# Designing a minibinder against a Bacillaceae thioredoxin

The target is a thiol-disulfide isomerase or thioredoxin from Bacillaceae.

Target sequence: MIELNNKVDFKEAKENKRVVVMFSADWCPDCRILDPAIPNLVENNQDFTFYHADRDALLDVCQEYGVFGIPSFITFHRGEEVSRFVSKDRKTPEDVQSYLNETREKIDH

Starting binder: SIERLKRLLRRIARYEDELRRIIEKLKHSDDMFLMFKDLQDLMENNGFSEDEIEIVLRFFWMIYKEYDDEAKEIIIDILEAALNQ

Folding the sequences together gives this model.
């Protein structure tokens, strides 16, 4: 995953094609449970570019986009938000893969 | 266990000035997740093990997930109670 360090980085990244932003924090228990699966999710979904946004460092982005729970995902395509997986709920690797499959269909169709 | 959590909270409360600052920030902030980061920092800086940190953070995380609007007040009450012991 590519780390976003500030709002400028976020604004630049979302203008690309098939951009997935994962919002998380090192201290977050549900994020820690999901973290071991992330390398495989990235490798198996290489049509997307995956960015990581630390929730504490990009609080302004989280507030602007209504990211009130972590881990959460928002997908952009050429600057437009196409989908989101934002909630307080624990997200399994299978949940994330399903989200990516649905998102891919939205972009392709 | 509950007993291990209580002992950890008492250890955290030894760092009275740091914990009071965390509580004050929580009371005046719209971002309650700041408490998780600050509490993790407090524990790391004061020699808590990764296991001990996880126990404490998971406990407060469960409160956050279980109680929506009430979670902040409940967490403040727990932290203040630890200071008074």
């Amino acid at each position: 995953m590519i780390e976003l360090n500030n709002k400028v980085d976020f604004k630049e990244a979302k203008e690309n094609k098939r951009v997935v932003v994962m919002f998380s924090a090192d201290w977050c228990p549900d994020c820690r449970i999901l973290d071991p699966a992330i390398p495989n999710l990235v490798e198996n979904n290489q049509d997307f570019t995956f960015y990581h946004a630390d929730r504490d460092a990009l609080l302004d982005v989280c507030q602007e986009y209504g990211v009130f729970g972590i881990p959460s995902f928002i997908t952009f395509h050429r600057g437009e938000e196409v989908s989101r997986f934002v909630s307080k709920d624990r997200k399994t690797p299978e949940d994330v893969q399903s989200y990516l499959n649905e998102t891919r269909e939205k972009i392709d169709h | 266990s509950i007993e291990r959590l209580k002992r950890l909270l008492r250890r955290i409360a030894r760092y009275e000035d740091e914990l009071r600052r965390i509580i004050e920030k929580l009371k005046h902030s719209d971002d309650m997740f700041l408490m998780f980061k600050d509490l993790q920092d407090l524990m790391e800086n004061n020699g808590f093990s990764e296991d001990e940190i996880e126990i404490v953070l998971r406990f407060f995380w469960m409160i956050y997930k279980e109680y929506d609007d009430e979670a902040k007040e409940i967490i403040i009450d727990i932290l203040e109670a630890a200071l008074n012991q």

All structures and binding effects here are computed predictions, not experimental findings.

## Helix 4 and the loop after it

The first variant is p.Asp68Glu, at a binder loop residue that forms a salt bridge with the target's Lys88. If this replacement were made, binding would probably be weaker. No reliable pose emerges, so charge alone seems insufficient and reach may matter. The starting design remains the reference, the best binder so far.

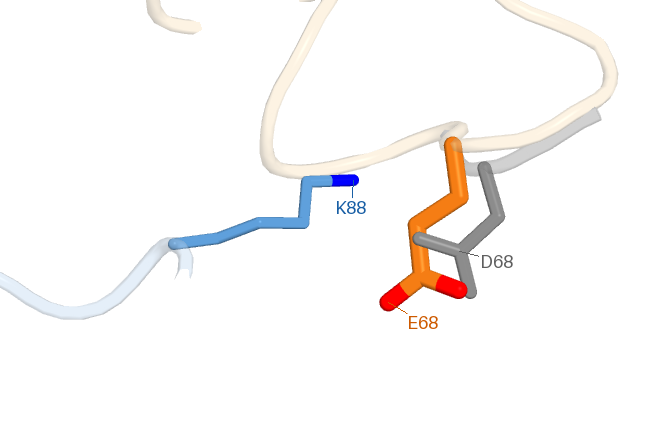
Binder p.Asp68Glu laid onto the earlier pose near target Lys88, with the old side chain gray, the new one orange and target residues blue. The close-ups each come from a single predicted structure, whose polar contacts are dashed; the discussion ignores those that don't recur across predictions.

On helix 4, p.Arg58Val replaces an arginine that only grazes the target's Pro29 and Ile33. Relative to the reference, this makes a better predicted binder. Valine packs against Pro29, whose nonpolar ring probably suits a compact hydrocarbon better than a long, charged chain. This becomes the reference.

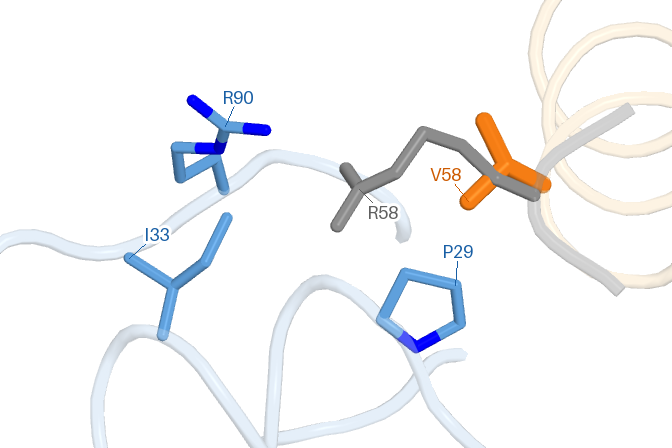
Binder p.Arg58Val with target Pro29, Ile33 and Arg90.

Next, p.Glu50Asp shortens a helix 4 residue with no stable target contact. The binder bearing it is predicted to engage less tightly than the reference. Aspartate finds no steady partner either, and binder Asp31 loses its packing on the target's Leu59. These contacts hardly explain the decline, and Glu50 stays.

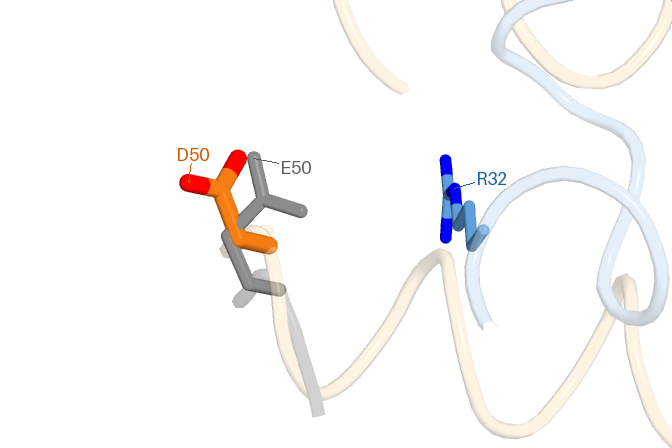
Binder p.Glu50Asp with target Arg32.

## Facing the target's Arg55, Asp30 and Pro29

One variant combines p.Asp31Asn and p.Lys65Pro. The binder's loop residue Asp31 pairs with target Arg55 and packs on Leu59, while Lys65 on helix 4 pairs with target Asp30 near the like-charged Arg90. For this combination, predicted binding gets much worse, with no dependable pose. Both charges disappear and proline may disrupt the helix, but the effects cannot be separated. Neither is kept.

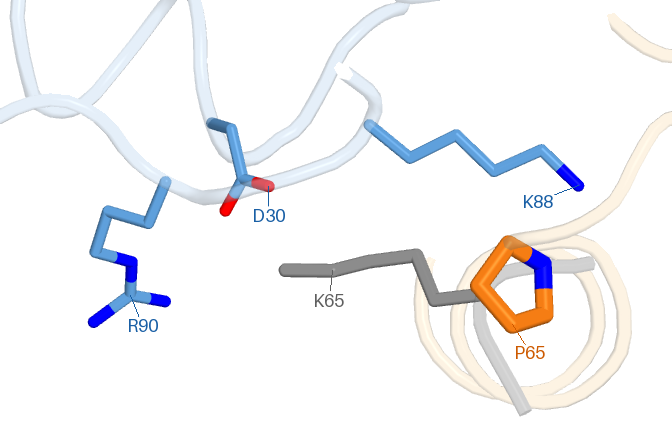
Binder p.Lys65Pro laid onto the earlier pose, with target Asp30, Lys88 and Arg90.

With p.Val58Ile, the binder residue resting on target Pro29 gains one carbon. Introducing it leaves predicted affinity essentially unchanged. Isoleucine packs on the same proline, so the extra bulk apparently adds little. Valine stays.

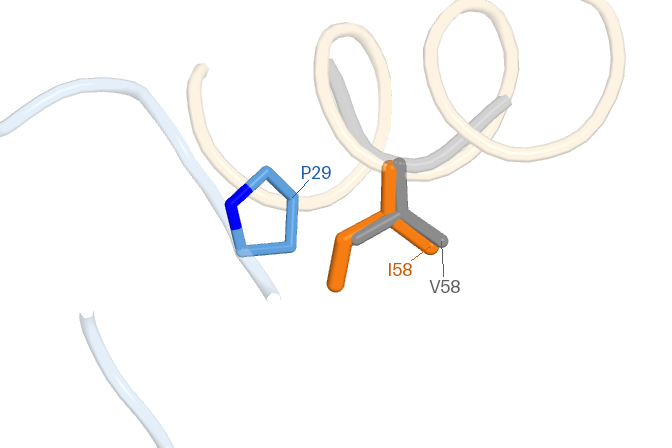
Binder p.Val58Ile with target Pro29.

## The aromatic residues around the target's Trp27

On helix 3, p.Phe36Leu replaces a ring that packs against target Trp27. The model suggests lower affinity than before. Leucine merely brushes Trp27 and Arg55, and the pose shifts. Binder Asp31 trades target Arg55 and Leu59 for a hydrogen bond to Gln63, while binder Phe33 leaves Trp27 for the target's Phe68 and Gly69. The flat ring probably helps seat the binder, and it is retained.

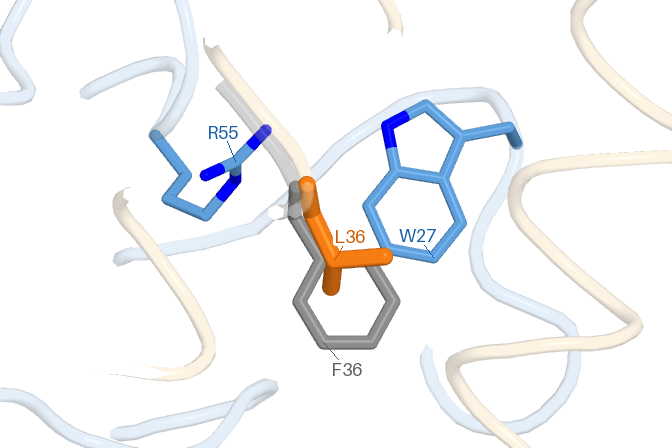
Binder p.Phe36Leu with target Trp27 and Arg55, the old binder laid onto the new pose.

Another variant pairs p.Phe36Tyr, at that same Trp27 contact, with p.Trp61Tyr. On helix 4, binder Trp61 lies across target Trp27, Cys28, Pro29 and Asp30, and hydrogen-bonds to Asp30. If both were made, binding would probably be severely compromised. No convincing pose is found. An added hydroxyl at 36 or a smaller ring at 61 could be responsible, and neither is carried forward.

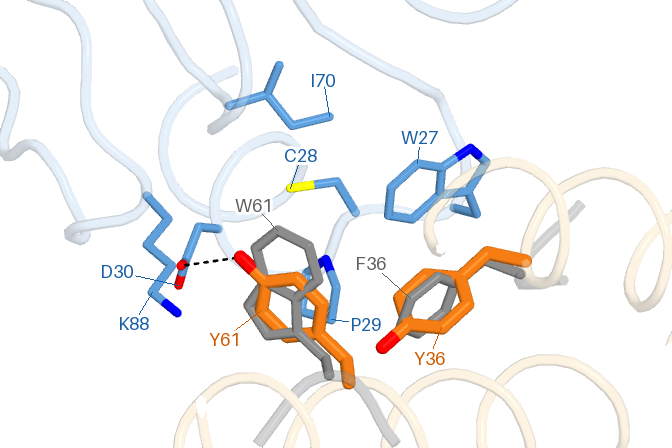
Binder p.Trp61Tyr and p.Phe36Tyr with target Trp27, Cys28, Pro29, Asp30, Ile70 and Lys88.

The replacement p.Phe33His alters a helix 3 ring lying against target Trp27 and Arg55. Relative to the reference, it makes a far poorer predicted binder. The pose becomes uncertain, perhaps because histidine brings polar ring nitrogens into the site without finding partners for them. Phe33 stays.

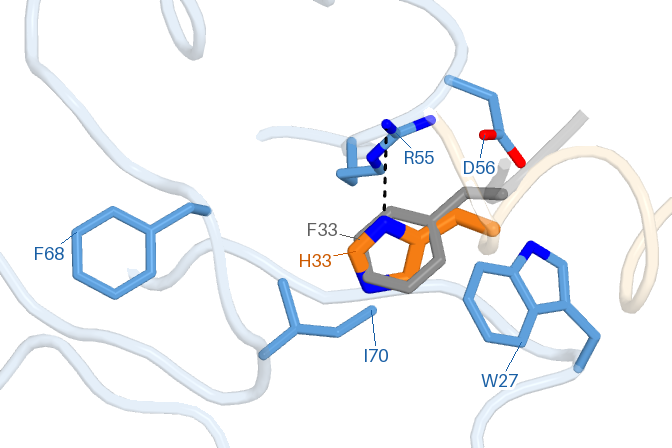
Binder p.Phe33His with target Trp27, Arg55, Asp56, Phe68 and Ile70.

## Polar contacts and their neighbors

On helix 4, p.Tyr64Trp comes with p.Lys65Gln. Binder Tyr64 hydrogen-bonds to the backbone of target Phe68 and packs on Lys88, while binder Lys65 pairs with target Asp30. The binder bearing both is expected to engage far less tightly than the reference, and it has no trustworthy pose. Either the bulkier ring or the missing charge might account for this. Both are dropped.

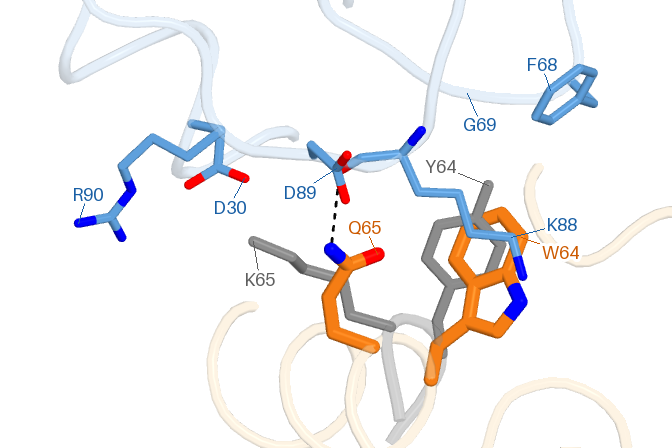
Binder p.Lys65Gln and p.Tyr64Trp with target Asp30, Phe68, Gly69, Lys88, Asp89 and Arg90.

Next come p.Asp31Gln, at the binder's contact with target Arg55 and Leu59, and p.Phe36Trp, at its contact with Trp27. Here predicted binding gets much worse, again without a reliable pose. Losing the salt bridge and crowding Trp27 are both plausible causes. The reference stands.

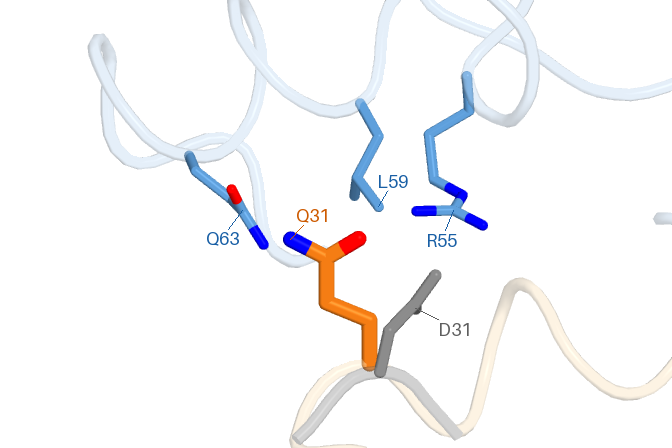
Binder p.Asp31Gln laid onto the earlier pose, with target Arg55, Leu59 and Gln63.

On its own, p.Lys65Glu reverses the binder charge that pairs with target Asp30 near Arg90. Introducing it sharply decreases predicted affinity, and no pose is well supported. Repulsion from Asp30 probably outweighs any attraction to Arg90. Lysine stays, and its importance would also fit the proline and glutamine variants.

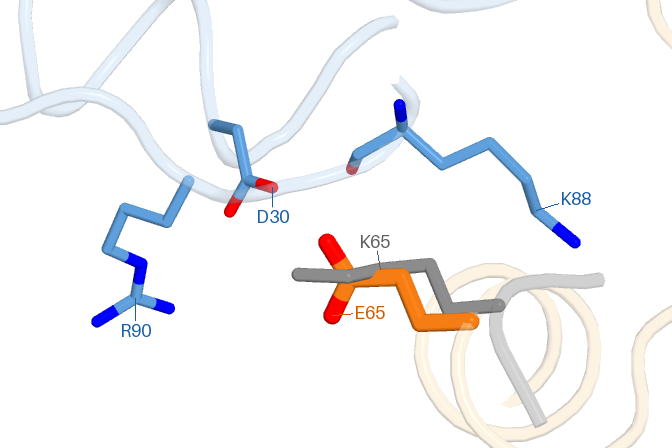
Binder p.Lys65Glu with target Asp30, Lys88 and Arg90.

## Between the target's Trp27 and Arg32

The next variant joins p.Gln40Phe, at a helix 3 residue packing on target Trp27, with p.Glu54Met, at a helix 4 residue lacking a steady partner. The model suggests higher affinity than before. Phe40 keeps the Trp27 contact, and Met54 reaches target Pro29 and Arg32. Binder Phe33 also picks up target Ile70, while binder Asp31 lets go of Leu59. Broader nonpolar packing is the likely benefit, though neither replacement can be credited alone. Both enter the reference.

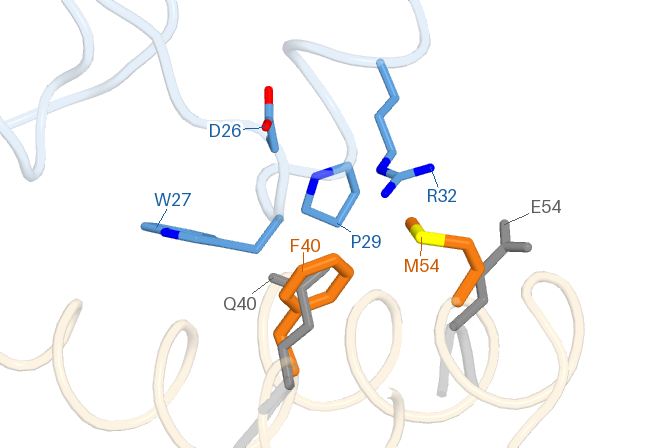
Binder p.Gln40Phe and p.Glu54Met with target Asp26, Trp27, Pro29 and Arg32.

Together, p.Phe40Arg and p.Leu57Glu put charges on helices 3 and 4, at binder positions that pack against target Trp27. If these were made, binding would probably be about the same. Arg40 leaves Trp27 and sits near the like-charged target Arg32, while Glu57 keeps its Trp27 packing and forms a salt bridge with Arg32. Binder Phe33 loses target Ile70. Gains and losses may cancel, and the reference is unchanged.

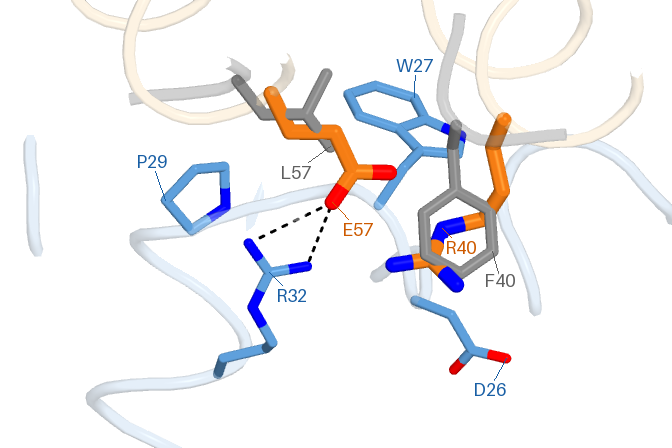
Binder p.Leu57Glu and p.Phe40Arg with target Asp26, Trp27, Pro29 and Arg32.

## Helix 3 at positions 33 and 37

With p.Phe33Gly, the binder gives up a side chain that touches target Trp27, Arg55 and Ile70. Relative to the reference, this makes a roughly equivalent predicted binder. The glycine backbone hydrogen-bonds to Arg55, and binder Lys37 gains packing on Trp27, which may compensate. A ring is apparently dispensable here, so histidine's problem was probably more than lost packing. Glycine is not adopted.

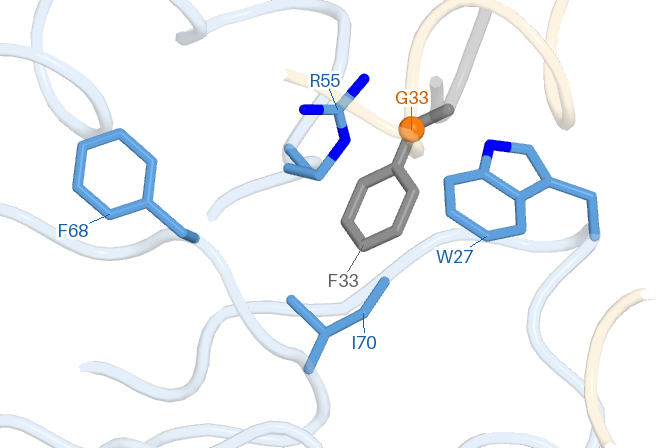
Binder p.Phe33Gly with target Trp27, Arg55, Phe68 and Ile70.

Alternatively, p.Phe33Tyr adds a hydroxyl to that same ring. The binder bearing it is predicted to engage more tightly than the reference. Tyrosine keeps the packing, adds target Gly69 and hydrogen-bonds to the backbone of Ile70. Binder Lys37 gains Trp27, although binder Tyr64 loses its bond to target Phe68. Unlike histidine, tyrosine seems to have the reach to satisfy its polar group. It joins the reference.

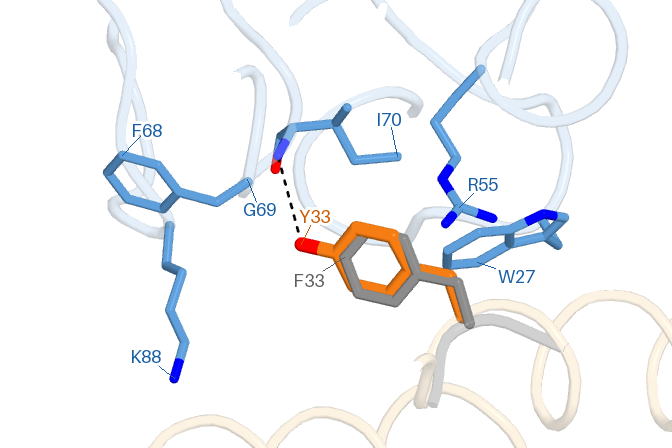
Binder p.Phe33Tyr with target Trp27, Arg55, Phe68, Gly69, Ile70 and Lys88.

One helical turn along, p.Lys37Val replaces a binder lysine that packs against target Trp27 and Asp56. With this replacement, predicted binding gets much worse. Valine still touches Trp27 but no longer reaches Asp56. Lysine's length and positive charge probably suit that acidic neighbor, and valine is also a poorer helix former. Lys37 stays.

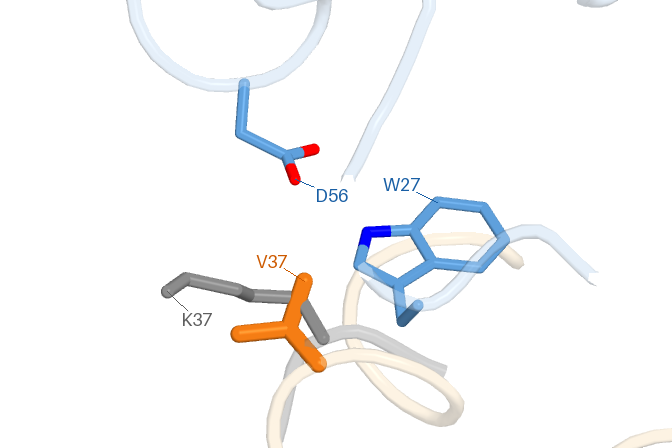
Binder p.Lys37Val with target Trp27 and Asp56.

## Position 40 and helix 4

One variant combines p.Phe40Asp, at a contact with target Trp27, and p.Trp61Tyr, at the ring spanning target Trp27 through Asp30. Introducing both greatly decreases predicted affinity. Each new residue keeps its predecessor's partners, including the hydrogen bond to Asp30, though binder Lys37 loses Trp27. The contacts explain little, but smaller, more polar side chains may cover this surface less well. Neither is kept.

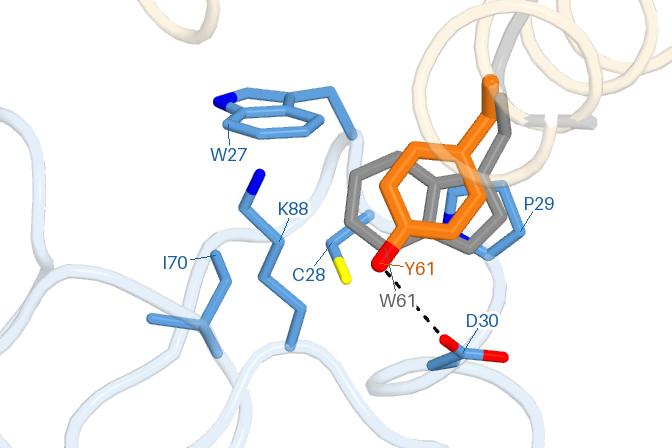
Binder p.Trp61Tyr with target Trp27, Cys28, Pro29, Asp30, Ile70 and Lys88.

Next, p.Phe40Asn accompanies p.Tyr64Phe, at binder residues packing on target Trp27 and Lys88, respectively. The model suggests much lower affinity than before. Both contacts persist, so the cause is unclear. Asparagine may offer Trp27 too little surface, but the missing hydroxyl at 64 could also matter. The reference stands.

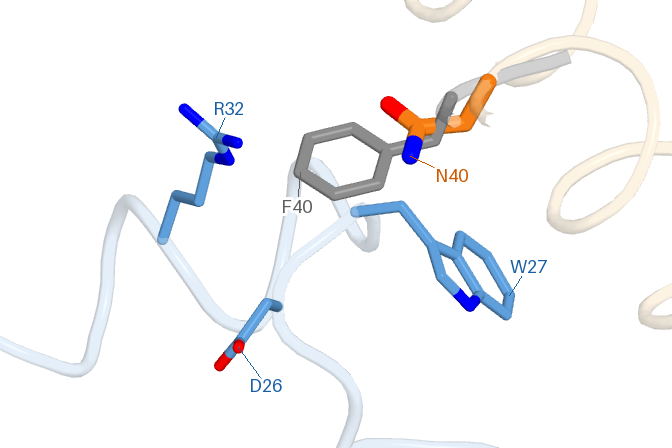
Binder p.Phe40Asn with target Asp26, Trp27 and Arg32.

On helix 4, p.Glu50Asp returns alongside p.Ile55Thr. In the current reference, binder Glu50 forms a salt bridge with target Arg32, while binder Ile55 has no lasting target contact. If both were made, binding would probably improve. Asp50 keeps the bridge and Thr55 has no steady partner, so the contacts do not reveal why. Because p.Glu50Asp alone lowered predicted binding in an earlier background, the gain could reflect the threonine, the changed surroundings or both. The pair is carried forward.

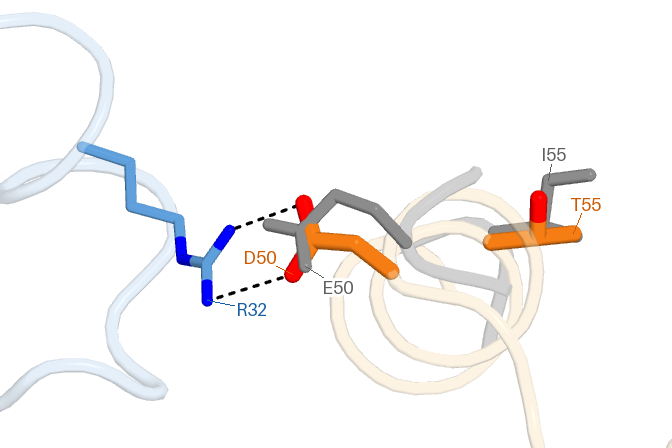
Binder p.Glu50Asp and p.Ile55Thr with target Arg32.

## What this target wants from a binder

The best design carries p.Phe33Tyr, p.Gln40Phe, p.Glu50Asp, p.Glu54Met, p.Ile55Thr and p.Arg58Val. It is predicted to bind far better than the start, with a confidently modelled interface.

Final binder: SIERLKRLLRRIARYEDELRRIIEKLKHSDDMYLMFKDLFDLMENNGFSDDEIMTVLVFFWMIYKEYDDEAKEIIIDILEAALNQ

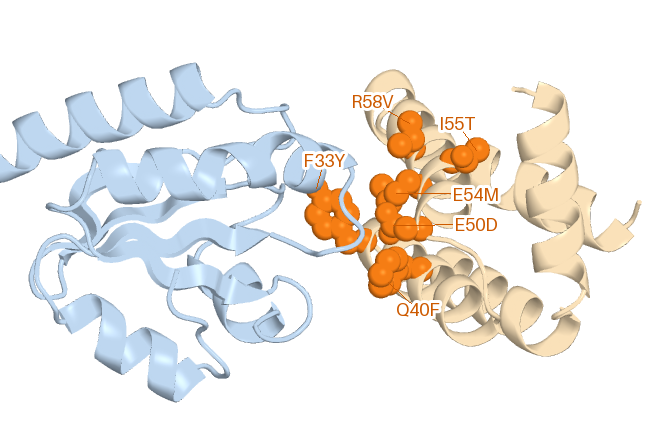
The final complex, with the target pale blue, the binder pale orange and side chains that differ from the start as orange spheres.

The predictions favor broad packing around the target's Trp27, supplied by binder Tyr33, Phe36, Lys37, Phe40, Leu57 and Trp61. Tyrosine is preferred at 33, where it also bonds to the target backbone, and phenylalanine at 36. Target Pro29 suits valine or isoleucine at binder position 58, with Met54 and Trp61 alongside.

Around this core, the predictions favor complementary charges: binder Lys65 opposite target Asp30, Lys37 beside Asp56, Asp31 opposite Arg55 and Asp50 opposite Arg32. Binder Tyr64 rests on target Lys88. Of these charges, only Lys65 and Lys37 are supported by replacements tested alone.

The predictions argue against histidine at binder position 33, leucine at 36, valine at 37 and glutamate at 65 or 68. Removing the charge at 31, putting a small polar residue at 40 and replacing Trp61 or Tyr64 also look risky, though that evidence comes only from paired replacements.